User: The target is a bacterial DUF4844 domain-containing protein.

Target sequence: MTIPEKAISDLDLFKSASKFDQDTVRTFYPGLADPEVKPLLTDLINQSVDDFKEVAVSDQPTEKQFQEKISIGLSRFTPLQLDTEDRARVCAYYEELMDMVGLESSGGILNNWMYGFDPAP

Starting binder: SKAEAEARRKFEAFKAKFDPLLKEFEEIIDEADKVATAEEDKSFIALAKQYIARYKEHAELFEANMLKVSQQMYDQALGALERSVALAKQLFQN

Advisor: Every structure and outcome here reflects a computed view of the interface, not a laboratory measurement.

User: The first step is p.Leu87Ala, in the binder's third helix, where leucine rests against the target's Thr24, Phe28 and Pro30. How does the variant compare with its parent, the starting design?

Advisor: It is predicted to bind far worse. Alanine keeps only the Pro30 contact. Binder Tyr51 gains a hydrogen bond, but other contacts go, including the bond from binder Ser84 to target Glu85. A methyl group is probably too small to cover this largely nonpolar patch.

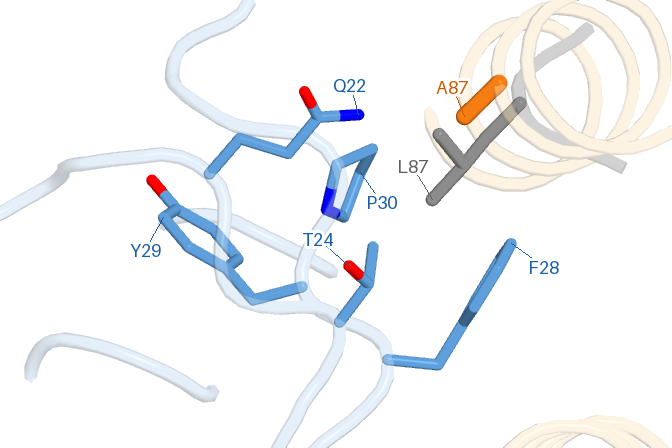
The p.Leu87Ala replacement, with the old side chain in gray, the new one in orange, and target residues including Thr24, Phe28 and Pro30 in blue. Dashes in these pictures mark polar contacts in a single prediction; the discussion ignores those that don't recur across predictions.

User: Suppose the same leucine undergoes p.Leu87Glu. Would this be a poorer binder?

Advisor: Yes, a much poorer one in the prediction, with no reliable placement on the target. Glutamate restores bulk, but likely pays heavily for bringing a charge against target Phe28 and Pro30.

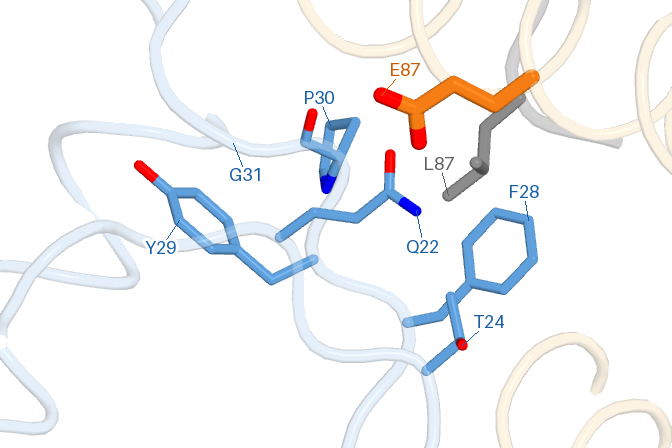
The p.Leu87Glu variant laid onto the parent's pose, near target Thr24, Phe28 and Pro30.

User: Binder Tyr51, in the second helix, touches target Phe28 and Glu85. Does p.Tyr51Phe make a better or a worse binder?

Advisor: A far worse one is predicted, and no dependable complex emerges. Only the hydroxyl is removed, which suggests that a polar tip matters beside the target's acidic Glu85.

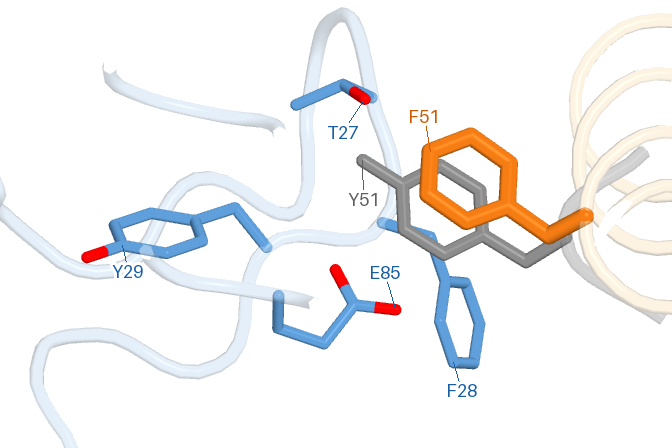
The p.Tyr51Phe replacement beside target Thr27, Phe28 and Glu85.

User: Binder Ala80, in the third helix, lies against target Asp83, Thr84 and Glu85. Predict the effect of p.Ala80His on complex formation.

Advisor: Complex formation is predicted to be strongly disfavoured. The binder's position becomes uncertain, plausibly because the helix runs too close to the target to admit a ring.

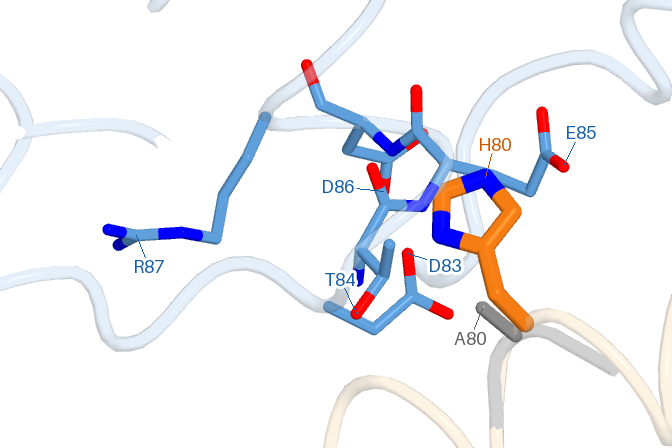
The p.Ala80His variant overlaid on the parent's pose, with target Asp83 through Arg87.

User: Tell me whether p.Ala80Leu, at that same alanine, affects binding.

Advisor: It seems to: modelled binding weakens sharply, again without a trustworthy arrangement. Since a polar ring and a nonpolar branch both fare badly, size is the likely problem.

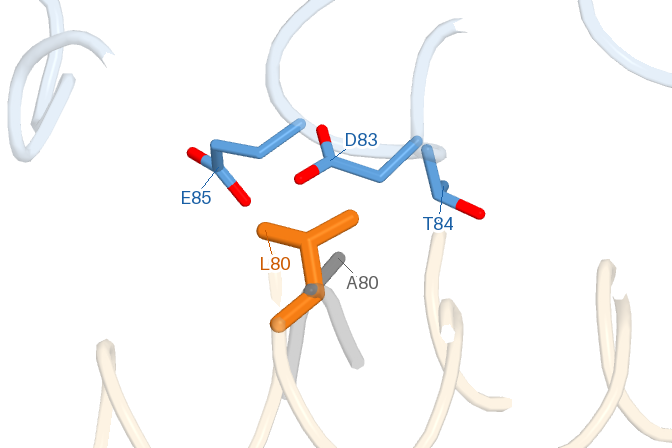
The p.Ala80Leu replacement facing target Asp83, Thr84 and Glu85.

User: Binder Phe44, in the second helix, contacts target Thr24 and Phe28. With p.Phe44Ile, should we expect improvement?

Advisor: Yes, a large improvement is expected, and this variant becomes the parent. Isoleucine touches the same residues, while binder Ser84 loses its hydrogen bond to target Glu85. The contacts don't explain the gain, though a smaller, branched side chain may fit more comfortably.

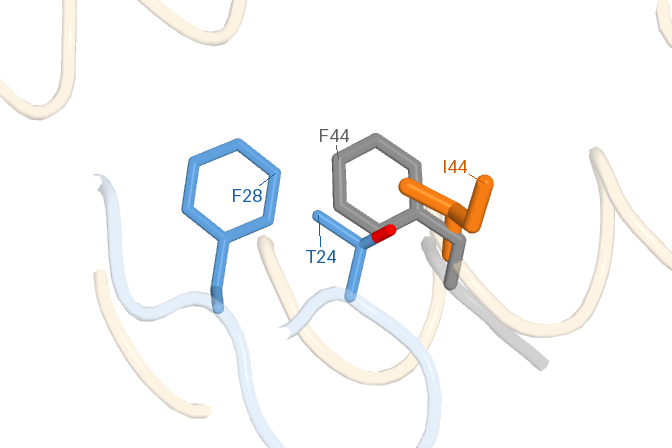
The p.Phe44Ile replacement next to target Thr24 and Phe28.

User: Binder Asn65, late in the second helix, leans on target Phe117. Following p.Asn65Tyr, how does binding compare with the parent's?

Advisor: It is predicted to be far worse. Tyrosine keeps Phe117, reaches target Pro119 and hydrogen-bonds to its backbone, but binder Gln76 loses its backbone-to-backbone bond with target Thr84. Accommodating the ring may shift the binder at a cost that outweighs the added contacts.

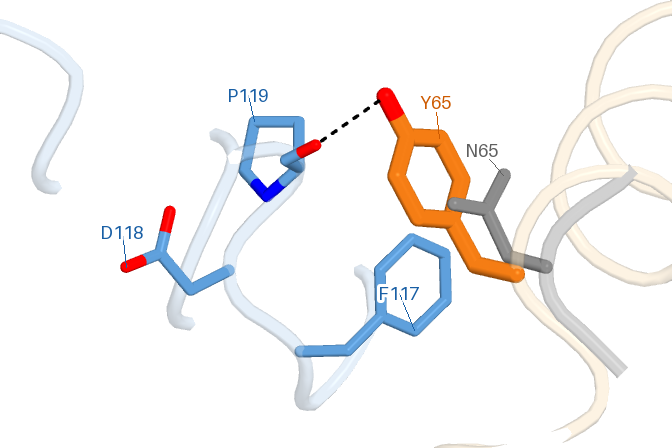
The p.Asn65Tyr replacement with target Phe117, Asp118 and Pro119.

User: Binder Ala88, in the third helix, only grazes target Phe28. Suppose p.Ala88Phe is present. Would binding be poorer?

Advisor: Yes, it is computed to be much poorer. No convincing bound structure results, so the cause is uncertain, but there may be no room for a phenyl ring here.

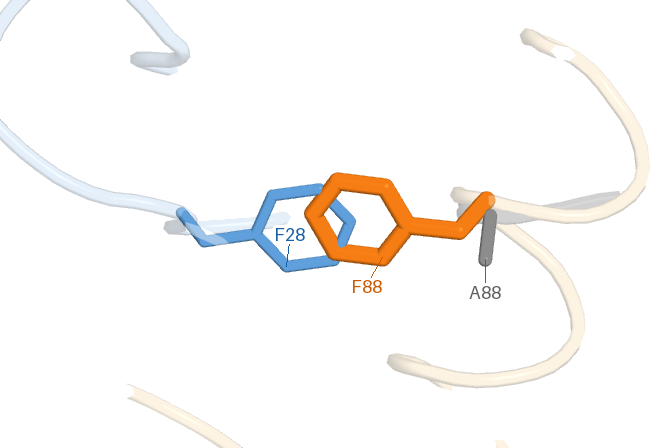
The p.Ala88Phe variant superimposed on the parent's pose, beside target Phe28.

User: Back at binder Ala80, against target Asp83, Thr84 and Glu85, does p.Ala80Gly give a better or a worse binder?

Advisor: A better one, by prediction, and it is carried forward as the parent. Glycine only brushes those residues. Binder Ser84 regains its hydrogen bond to target Glu85 and binder Leu61 picks up target Phe117, although binder Ala77 loses a backbone bond to target Thr84. Dropping the methyl probably lets the helix settle more easily, consistent with the histidine and leucine results.

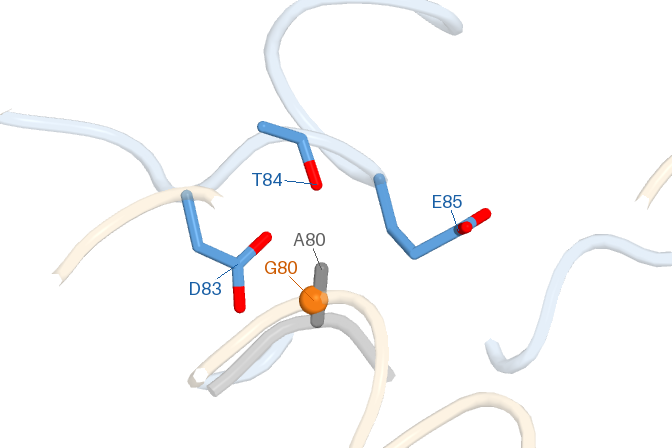
The p.Ala80Gly replacement opposite target Asp83, Thr84 and Glu85.

User: Binder Arg83, in the third helix, touches the target's Pro30 and Ala33, hydrogen-bonds to its Gly31 backbone, and forms salt bridges with its Asp83 and Asp86. Predict how p.Arg83Lys affects complex formation.

Advisor: It is predicted to leave complex formation about the same, so the parent stays. Lysine preserves all those interactions, suggesting that a long, positive side chain matters more than arginine's particular shape.

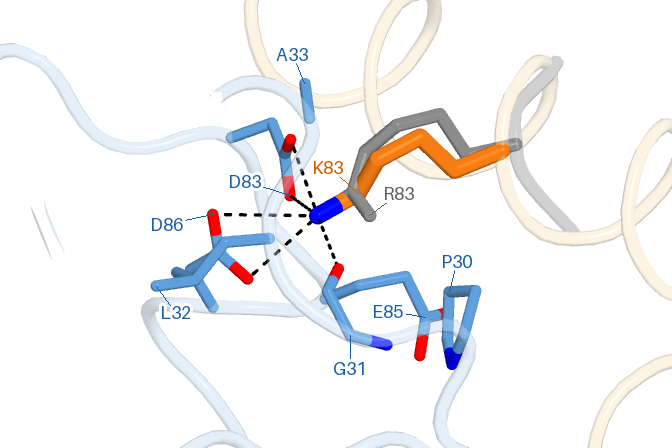
The p.Arg83Lys replacement among target Pro30, Gly31, Asp83 and Asp86.

User: Tell me whether p.Arg83Glu, at the same arginine, affects binding.

Advisor: It appears to: predicted binding falls steeply, and the binder cannot be placed with confidence. The likely cause is repulsion from target Asp83 and Asp86, the former salt-bridge partners.

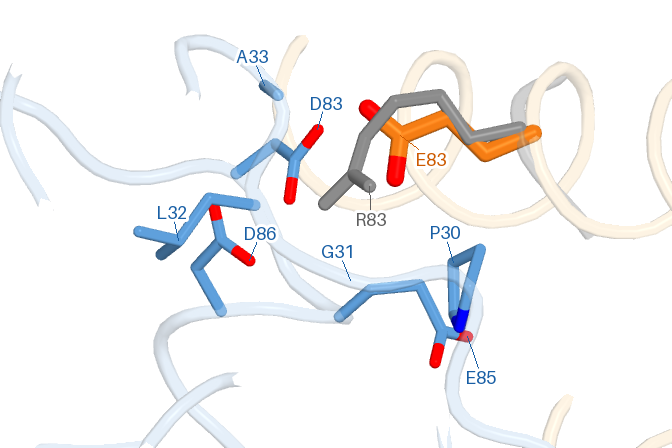
The p.Arg83Glu variant laid onto the parent's pose, near target Gly31, Asp83 and Asp86.

User: Binder Tyr55, in the second helix, hydrogen-bonds to target Thr84 and Glu85 and rests on the latter. Should we expect p.Tyr55His to improve the binder?

Advisor: No, expect no meaningful change, and the parent keeps tyrosine. Histidine retains only the hydrogen bond to Glu85, which may be the main contribution of this position.

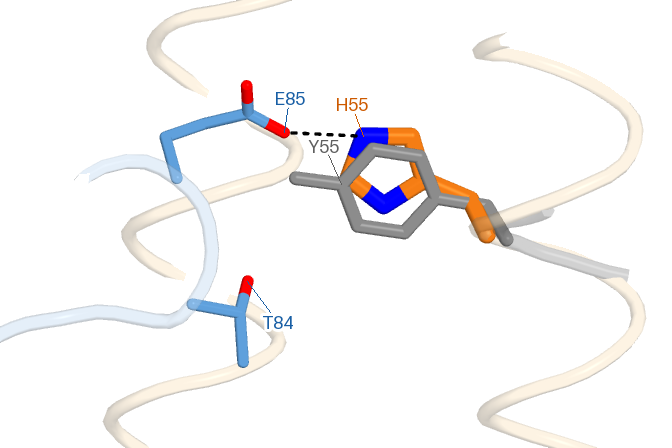
The p.Tyr55His replacement beside target Thr84 and Glu85.

User: Following p.Arg83Thr, which replaces the arginine bridging target Asp83 and Asp86, how does the binder compare with the parent?

Advisor: It is modelled as binding far worse. Threonine touches only target Pro30, losing the salt bridges and the backbone hydrogen bond, and binder Tyr51 and Leu61 also shed contacts. A short, neutral side chain apparently cannot do what arginine and lysine do.

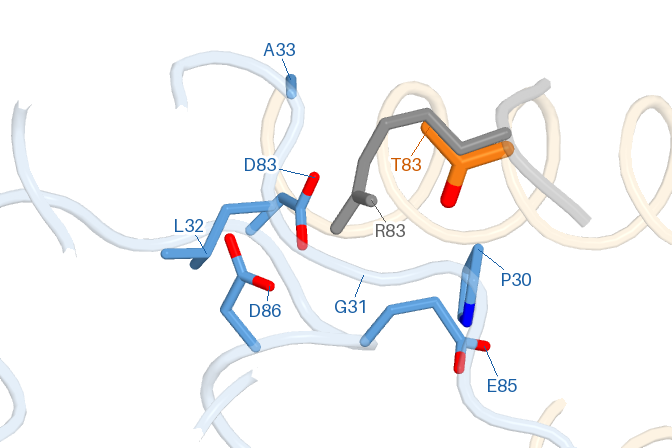
The p.Arg83Thr replacement with target Pro30, Gly31, Asp83 and Asp86.

User: In the current parent, binder Tyr51 lies against target Thr27, Phe28 and Glu85. Suppose p.Tyr51Lys is present. Would the binder be poorer?

Advisor: No, it is predicted to be better, and it becomes the parent. Lysine still touches Phe28 and Glu85, adding a hydrogen bond to the Phe28 backbone and a salt bridge with Glu85. Elsewhere, binder Ala77 recovers its bond to target Thr84, while binder Leu87 loses target Thr24. Together with the phenylalanine result, this suggests that the polar tip counts for more than the ring.

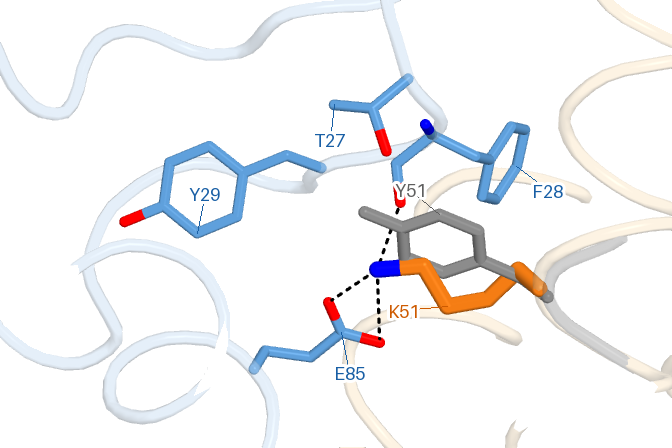
The p.Tyr51Lys replacement near target Thr27, Phe28 and Glu85.

User: Binder Gln76, in the third helix, touches target Leu82 and Asp83, hydrogen-bonds to the Leu82 backbone, and uses its own backbone to bond with target Thr84. Is p.Gln76Ile better or worse?

Advisor: Neither; predicted binding stays comparable, and the parent is unchanged. Isoleucine gives up the bond to Leu82 but lies against all three residues and keeps the backbone-to-backbone bond with Thr84. The glutamine amide seems dispensable, or the extra packing offsets its loss.

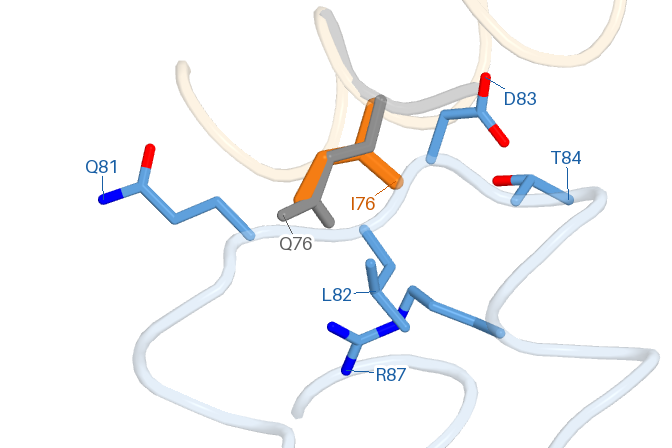
The p.Gln76Ile replacement alongside target Leu82, Asp83 and Thr84.

User: With Lys51 now in the binder, its Tyr55 touches target Thr84 and Glu85 and hydrogen-bonds to the latter. Predict the effect of p.Tyr55His in this setting.

Advisor: Complex formation is predicted to be essentially unaffected, so the replacement is not kept. Histidine again holds the hydrogen bond to Glu85, which suggests that either donor can serve.

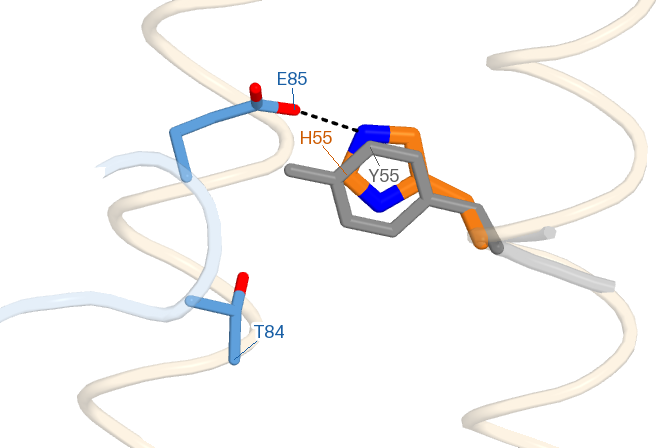
The p.Tyr55His replacement facing target Thr84 and Glu85.

User: Which design ranks best overall?

Advisor: The one carrying p.Phe44Ile + p.Tyr51Lys + p.Ala80Gly. It is predicted to bind far better than the start, with a confidently modelled interface.

Its sequence: SKAEAEARRKFEAFKAKFDPLLKEFEEIIDEADKVATAEEDKSIIALAKQKIARYKEHAELFEANMLKVSQQMYDQALGGLERSVALAKQLFQN

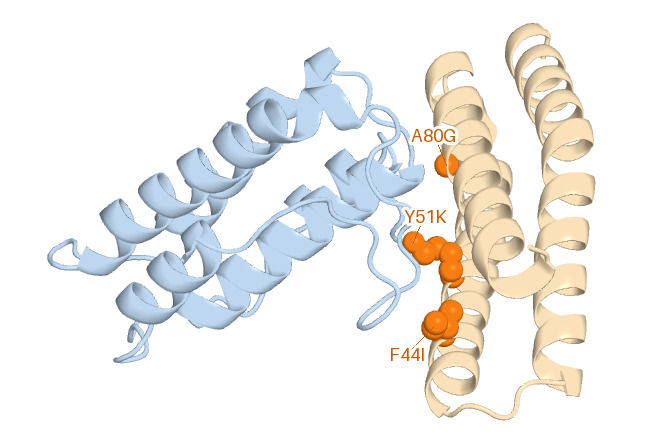
The whole final complex, with the target pale blue, the binder pale orange and the side chains that differ from the start as orange spheres.

User: What does this target want from a binder?

Advisor: The predictions favour long, positive side chains facing the target's acidic stretch: lysine at binder position 51 for target Glu85, and arginine or lysine at binder position 83 for target Asp83 and Asp86. Tyrosine or histidine at binder position 55 adds a hydrogen bond to Glu85. The third helix runs close to this stretch, so binder position 80 does best as glycine, while position 76 bonds through its backbone as either glutamine or isoleucine.

Around target Phe28, they favour medium-sized nonpolar side chains, namely binder Ile44 and Leu87. Binder Leu61, Phe62, Val69 and Met73 cover target Phe117, although no step tests them.

On the binder, they argue against bulk at 80, phenylalanine at 51 or 88, tyrosine at 65, and short or acidic side chains at 83 and 87.